Researcher: The target is a CheY-like protein from Paraphaeosphaeria: MAQPTIEASTQQQPRPNLRPKVGSTGIFVLIVEDNHINRIVCLKVLERQGHTVATVGNGQEALDFLCKTSGNRQPNLVFMDTSMPVMDGYEATRRIRRDAGMFDERMRTVPIIGLTANALRGVREQILEAGMDDYIAAPIRPRDLQVAVMRWISPKGP

The starting minibinder is: SPEEDAELLAEQYRLLLEDPDLSPEEAYRDIDEVVDEVFPPDDVAAKELARRRLVELVEEIRASQ

A model of the two together, with the target as the first chain:
């Protein structure tokens, strides 16, 4: 036997679909969302749109995930729920943007799209002050996710 | 409760079905995978309830087209 078959490559990983396919043209998206049902629905939407998707349940898990992917394929875009237990999306974003010791320049500038419960006055200011690039207010629809990816990854966007 | 969870899932699945490019075949195919990921693997009754609710939802959408 020349080498062992890697049959358990998905054992310790959050989701089987977190591994990018070789030769895929989709982008790598990280979803940070504490609600299990919202997480799976967003994952299915983005996968159907051709993307590779990873999911985590809070801001600390997002930091841990992004730190581990340094030097590997990093997410091209992050959807970040603003309100989560343990560490909310605003604090997670601030740490990603400001910690040059933990995150390289590509990760410190990754598009981060806030997921918020509403679009009340003042939310845009909180989003921008934390260092997020944009936001989507609930209810989150498939087209909202598609438009955000196109805007922030597309040749037409920044 | 399983009934409340099935209805919440159905509400979110309805948003998925708003995609005009989603075929009925794809909508049915995704149901089992979504239910399996939301509910514990050993809670067969909850999974069956949720699956039935999502099938009903897809049928309602198809009938209105």
């Amino acid at each position: 036997m020349a080498q062992p078959t890697i049959e358990a490559s998905t054992q310790q990983q959050p989701r089987p679909n977190l591994r990018p396919k070789v030769g895929s043209t989709g982008i790598f998206v990280l979803i940070v969302e504490d609600n299990h049902i919202n997480r799976i629905v967003c994952l299915k939407v983005l996968e159907r749109q051709g993307h590779t998707v990873a999911t985590v349940g809070n801001g600390q898990e997002a930091l841990d995930f992004l730190c581990k992917t340094s030097g590997n394929r990093q997410p091209n875009l992050v959807f970040m729920d603003t309100s989560m237990p343990v560490m909310d999306g605003y604090e997670a974003t601030r740490r990603i943007r400001r910690d040059a010791g933990m995150f390289d320049e590509r990760m410190r500038t990754v598009p981060i799209i806030g997921l918020t419960a509403n679009a009340l006055r003042g939310v845009r200011e909180q989003i921008l002050e934390a260092g997020m690039d944009d936001y989507i207010a609930a209810p989150i629809r498939p087209r909202d996710l598609q438009v955000a990816v196109m805007r922030w990854i597309s040749p037409k966007g920044p | 409760s399983p009934e409340e969870d099935a209805e919440l899932l159905a509400e979110q699945y309805r948003l998925l079905l708003e995609d005009p490019d989603l075929s009925p075949e794809e909508a049915y195919r995704d149901i089992d995978e979504v239910v399996d990921e939301v509910f514990p693997p050993d809670d067969v009754a909850a999974k069956e309830l949720a699956r039935r609710r999502l099938v009903e939802l897809v049928e309602e959408i198809r009938a209105s087209q």

Modeller: All structures and binding changes here are computed predictions, not measurements.

Researcher: How does binding shift, if at all, with L16A/E18I?

Modeller: It is predicted to shift downward. In the binder's first helix, L16 packs against target V45 and E18 pairs with target R141. The mutations trim the first side chain and neutralize the second, and no reliable pose emerges. Either could be responsible; the starting design remains the reference.

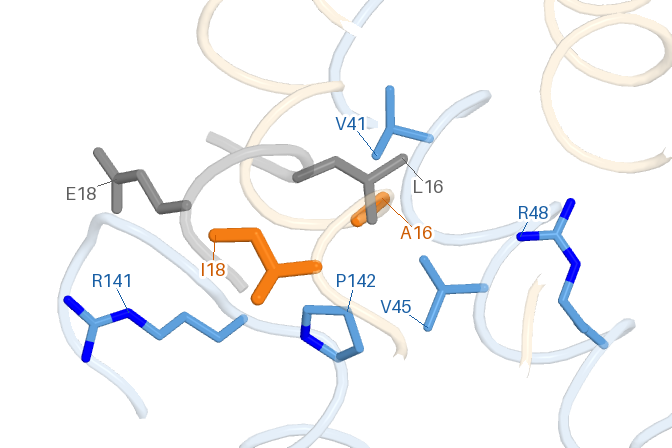
L16A/E18I near target V45 and R141, with old side chains gray, new ones orange and target residues blue. Throughout, dashed lines are the polar contacts of just the one model drawn; a bond that most other predictions lack is treated as absent in the text.

Researcher: Can I order S64A without losing binding?

Modeller: Yes, predicted binding holds steady. Neither residue at this third-helix position makes lasting contact with the target. Binder L15 loses its packing against target R141, at no apparent cost. The reference stays.

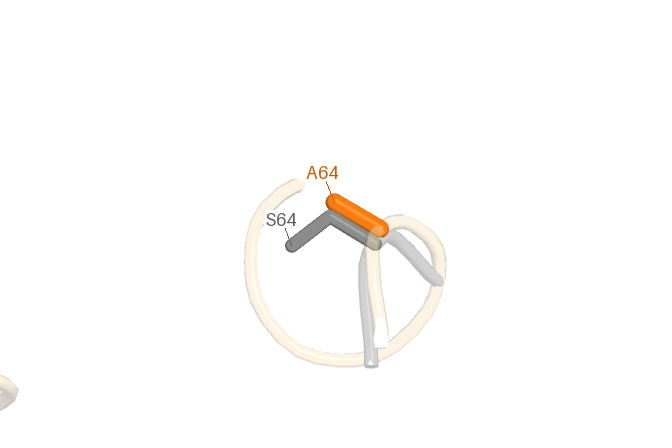
S64A, with the old binder overlaid on the new pose and no target residue close enough to draw.

Researcher: Is L16V worse than the reference?

Modeller: No, it's predicted to bind better, and becomes the reference. The shorter valine only grazes target V45 and R48. Binder D5 gains contact with target I37, Y13 with V41, and E37 with K44, while a few contacts go, including the E18 salt bridge. Valine may let the helices settle differently.

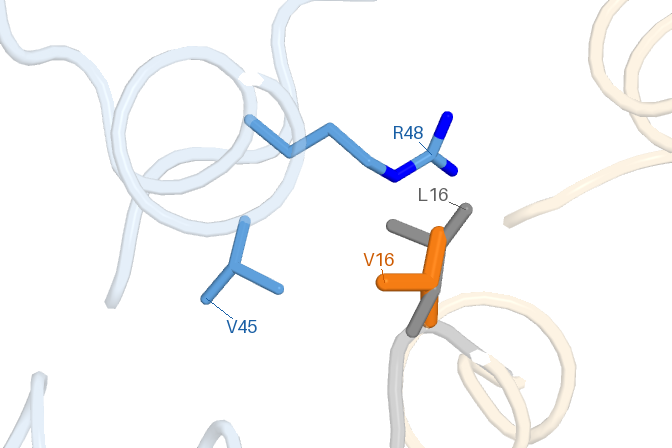
L16V near target V45 and R48, with the old binder overlaid on the new pose.

Researcher: Does L9I bind more tightly or more loosely?

Modeller: More loosely, by prediction, so it is set aside. Binder L9 rests against target I37, and with isoleucine the pose becomes uncertain. Isoleucine is just as hydrophobic but branches nearer the backbone, suggesting that shape matters here.

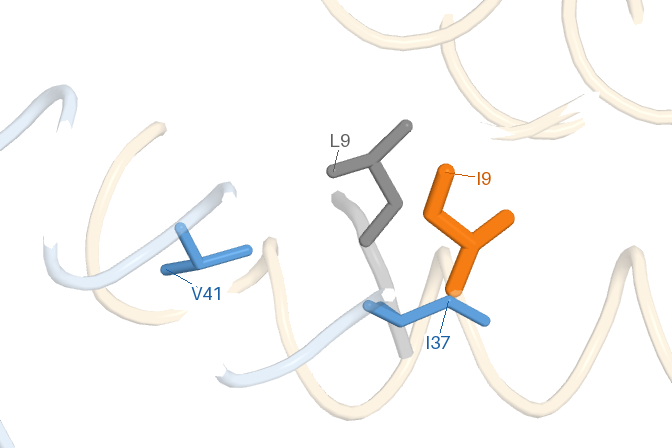
L9I near target I37 and V41.

Researcher: Say what L8Q/E60S does to the interaction.

Modeller: It tightens the modelled interaction, and both mutations carry forward. Q8 keeps leucine's packing on target I37 and adds a hydrogen bond to target N35. Binder Q12 gains one to target N38, though E37 loses its salt bridge. Position 60, in the third helix, makes no lasting contact either way. Glutamine plausibly suits this polar rim, but its effect isn't isolated.

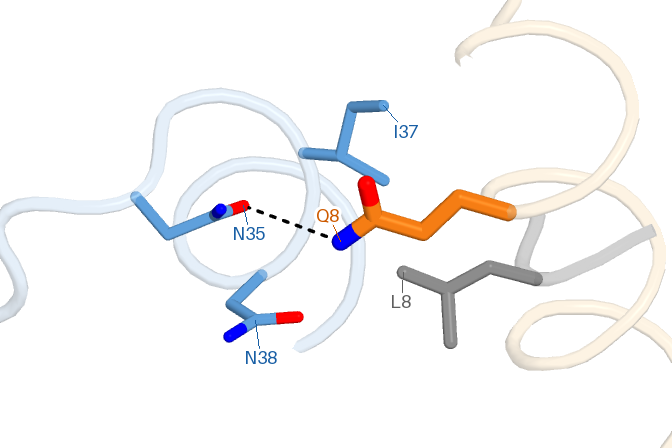
L8Q near target N35, I37 and N38.

Researcher: Which way does V38F move binding?

Modeller: Sharply downward in the prediction, with no dependable pose. V38, in the binder's second helix, nestles against target I37 and I40 and has a backbone hydrogen bond to H36. A phenyl ring is probably too bulky there. Valine stays.

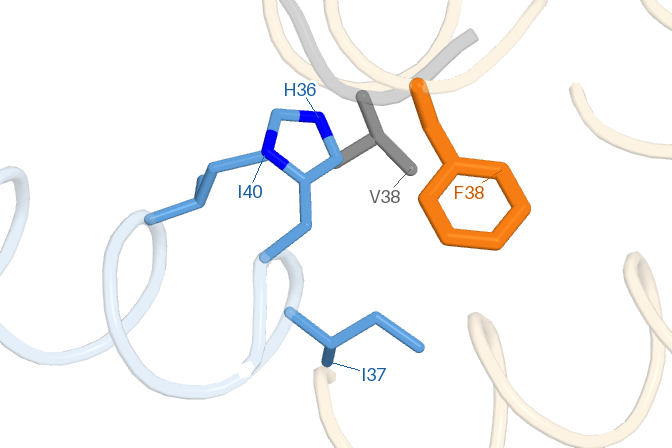
V38F near target H36, I37 and I40.

Researcher: Is D5G/L9W safe to order?

Modeller: No, binding likely drops a long way. Both original residues lie against target I37, and the variant has no convincing placement. Glycine removes a side chain and can weaken a helix, while tryptophan may crowd the contact. Neither is kept.

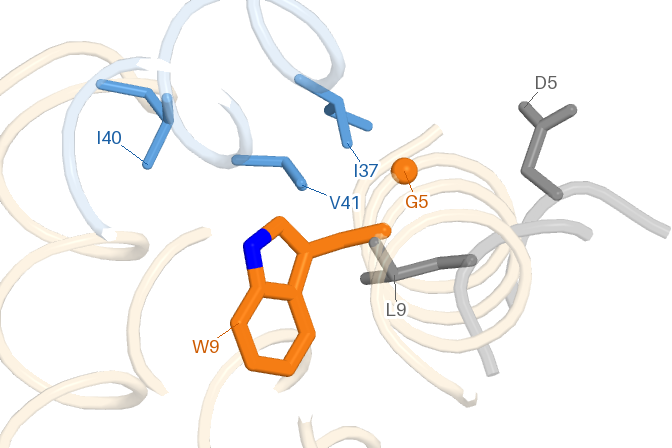
D5G/L9W near target I37, I40 and V41.

Researcher: Does D19E/E37Q fall below the reference?

Modeller: No, they're predicted to be comparable, and the reference stands. Binder D19 forms salt bridges with target K21 and R48, whereas E19 rests on P142. Q37 preserves glutamate's packing on target I40 and backbone hydrogen bond to H36, neither of which requires a charge.

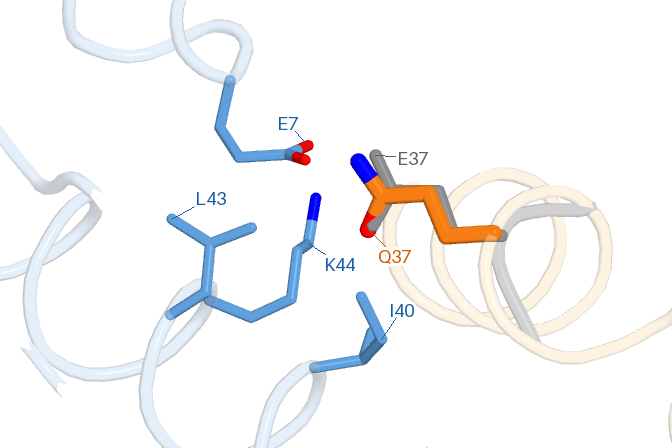
E37Q near target I40 and K44.

Researcher: Is Q12Y a tighter or looser binder?

Modeller: Much looser in the model, so glutamine stays. Tyrosine trades the hydrogen bond to target N38 for packing on V41 and a bond to the I140 backbone. Binder L15 gains a contact, but Y13, D30 and E37 each lose one. Accommodating the ring may disturb both helices' fit.

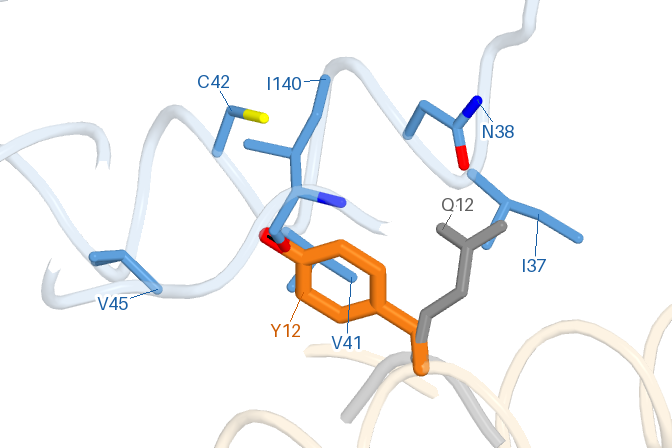
Q12Y near target N38, V41 and I140.

Researcher: What does D19L do to the interaction?

Modeller: It loosens the predicted interaction and isn't kept. Leucine replaces the salt bridges with packing on target V45, R48 and P142. The pose shifts, adding some packing but breaking the hydrogen bonds of binder Q8 and Q12. Since D19E/E37Q tolerates losing those bridges, the shift is the likelier cause.

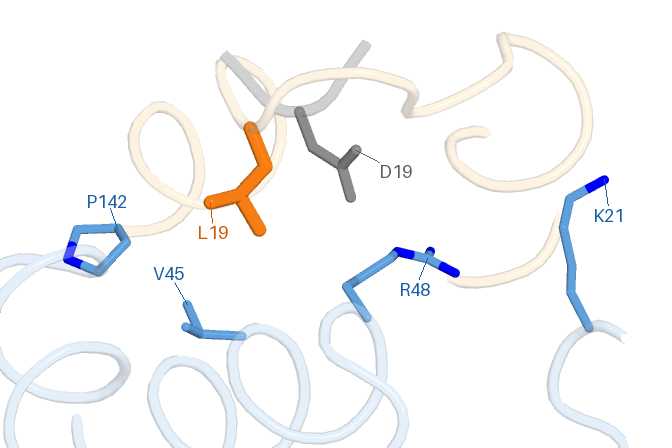
D19L near target K21, V45, R48 and P142.

Researcher: How does binding respond to L9H/D19W?

Modeller: It is expected to fall steeply, and the pose is unresolved. Histidine puts a polar ring against hydrophobic target I37, and tryptophan replaces an acid paired with target K21 and R48. Either could hurt; the reference is unchanged.

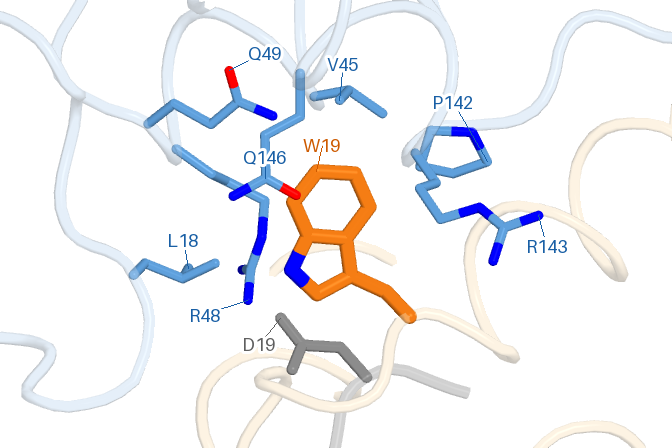
D19W near target V45, R48 and P142.

Researcher: Could I order L9A without sacrificing binding?

Modeller: No, expect a large loss, with no trustworthy pose. Alanine is probably too short to cover target I37. Together with L9I, this suggests the site needs both leucine's reach and its shape, so L9 stays.

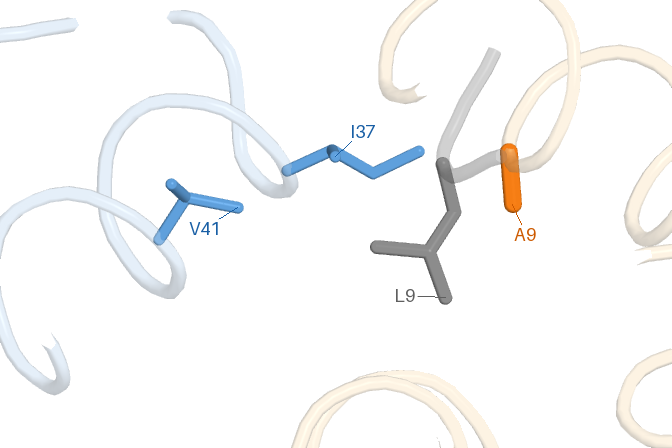
L9A near target I37 and V41.

Researcher: Is E26W/E33Q weaker than the reference?

Modeller: Yes, predicted to be far weaker, so both are dropped. In the binder's second helix, E26 has no lasting contact and E33 pairs with target K44. The variant lacks a credible pose. Removing two acids facing a basic surface may hurt, as may tryptophan's bulk.

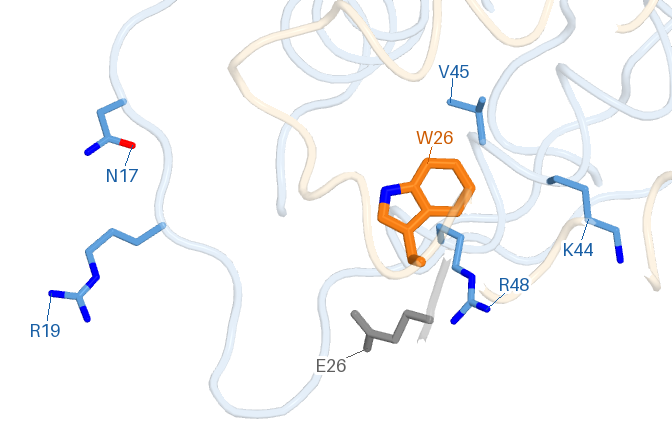
E26W near target R19, K44 and R48.

Researcher: Does Q8K/Y13M hold the target more tightly or more loosely?

Modeller: Far more loosely, the prediction says, with no settled pose. Binder Q8 contacts target N35 and I37, and Y13 leans on target V41. Lysine cannot accept hydrogen bonds as glutamine does, and methionine lacks tyrosine's flat ring. Their effects can't be separated, and neither is kept.

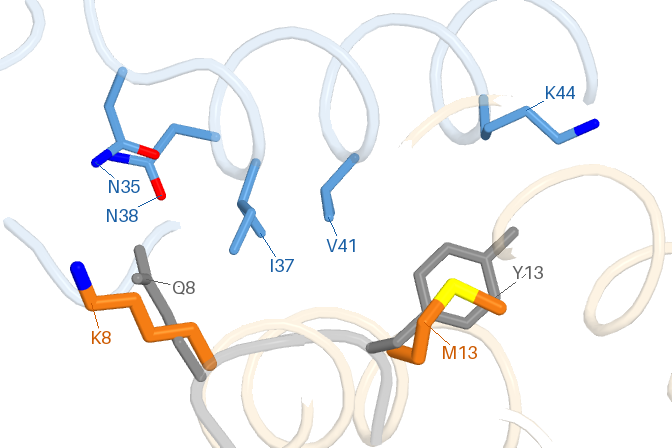
Q8K/Y13M overlaid on the earlier design's pose, near target N35, I37 and V41.

Researcher: Tell me what P20E does to the interaction.

Modeller: It greatly tightens the modelled interaction and becomes the reference. The loop proline makes no lasting contact, but glutamate pairs with target R48 and packs against P142. The pose shifts, and binder E18 and D19 both pair with target R141, while Y13, D30 and E37 each lose a contact. An added acid suits these arginines, and removing proline may free the loop.

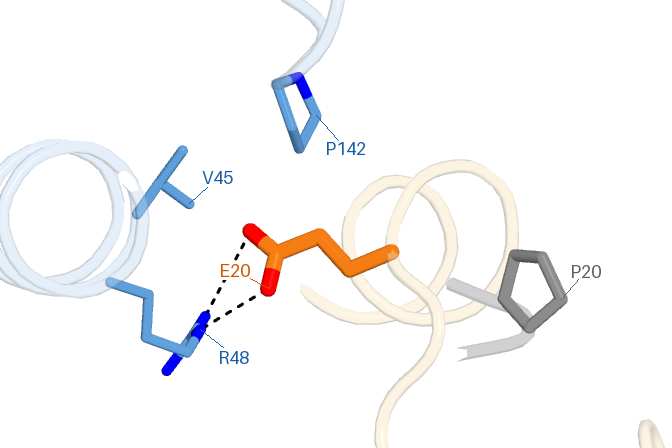
P20E near target R48 and P142, with the old binder overlaid on the new pose.

Researcher: Where does Q12N/L22E take binding?

Modeller: Far downward in the prediction, and the binder can't be placed reliably. Binder Q12 now packs on target V41, and loop residue L22 on R48. Asparagine may be too short, and glutamate, despite its complementary charge, may not replace leucine's packing. The reference stays.

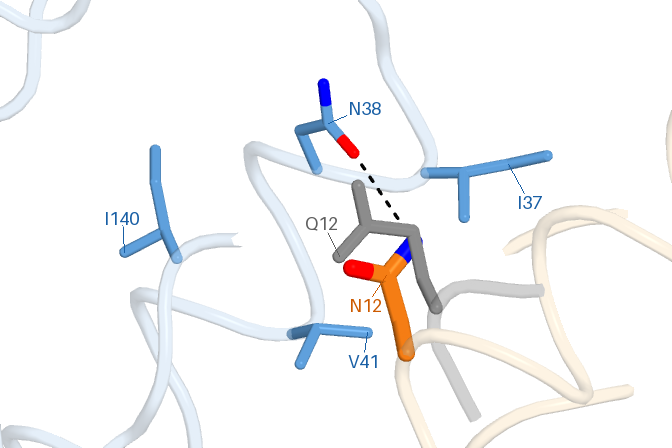
Q12N near target N38 and V41.

Researcher: Can I order E18A and keep binding?

Modeller: Yes, it should hold steady, though the reference keeps E18. Alanine gives up the salt bridge to target R141 and only brushes R141 and R15. That bridge seems dispensable, perhaps because binder D19 also serves R141.

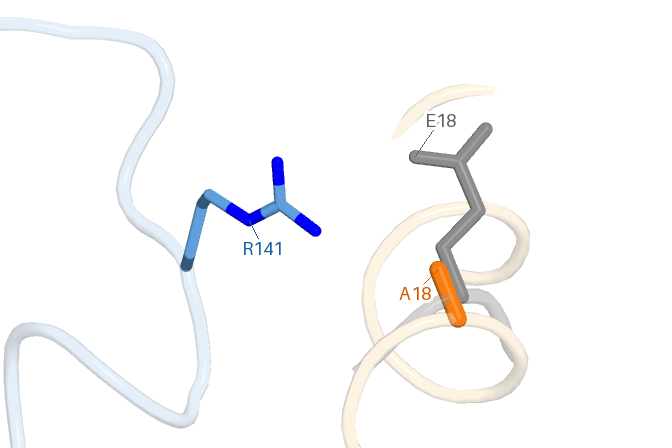
E18A near target R141.

Researcher: Is D21W/E37D worse than the reference?

Modeller: Yes, predicted to be much worse, so it is set aside. In the binder's loop, W21 packs on target R19, which aspartate hardly reaches. D37 retains glutamate's contacts with target I40 and K44. Binder E20 loses its packing on target P142, but the contacts don't explain so large a drop.

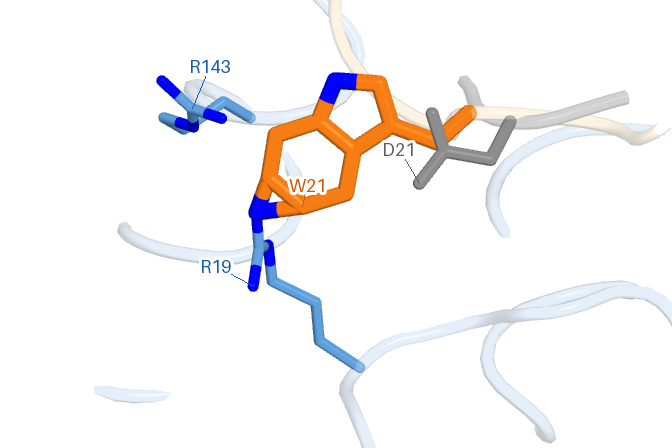
D21W near target R19 and R143.

Researcher: Which design is best overall?

Modeller: L8Q/L16V/P20E/E60S, which has a confidently modelled interface and far better predicted binding than the start: SPEEDAEQLAEQYRLVLEDEDLSPEEAYRDIDEVVDEVFPPDDVAAKELARRRLVELVESIRASQ

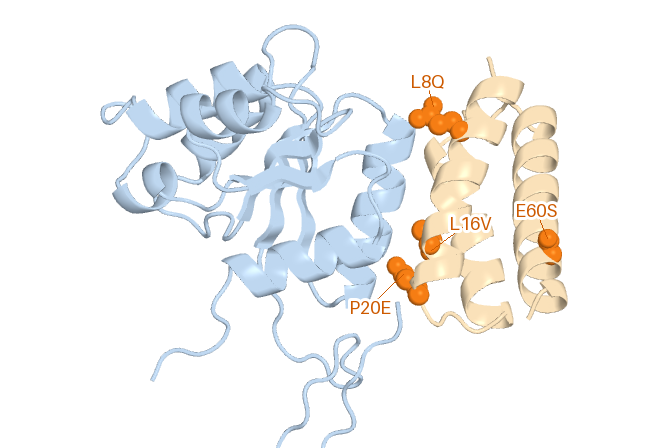
The final complex, with the target pale blue, the binder pale orange and side chains that differ from the start as orange spheres.

Researcher: What does this target want from a binder?

Modeller: The predictions favor closely fitted packing on target I37, I40 and V41, with acids facing the neighboring basic surface. On the binder, that means leucine at 9, compact valine at 38 and glutamine at 12. Q8 adds a hydrogen bond to target N35, and valine does better than leucine at 16.

Among the binder's acids, E20 comes with the largest predicted gain, pairing with target R48. D19 pairs with target R141, E26 with R19, D30 with R48, and E33 and E37 with K44, though not every bridge is needed, as E18A suggests. Binder L22 and V34 pack along target R48 and K44.

The predictions argue against reshaping or shrinking binder L9, aromatic rings at 12 or 38, and leucine at 19. Every design adding tryptophan also fares much worse, though always alongside another mutation.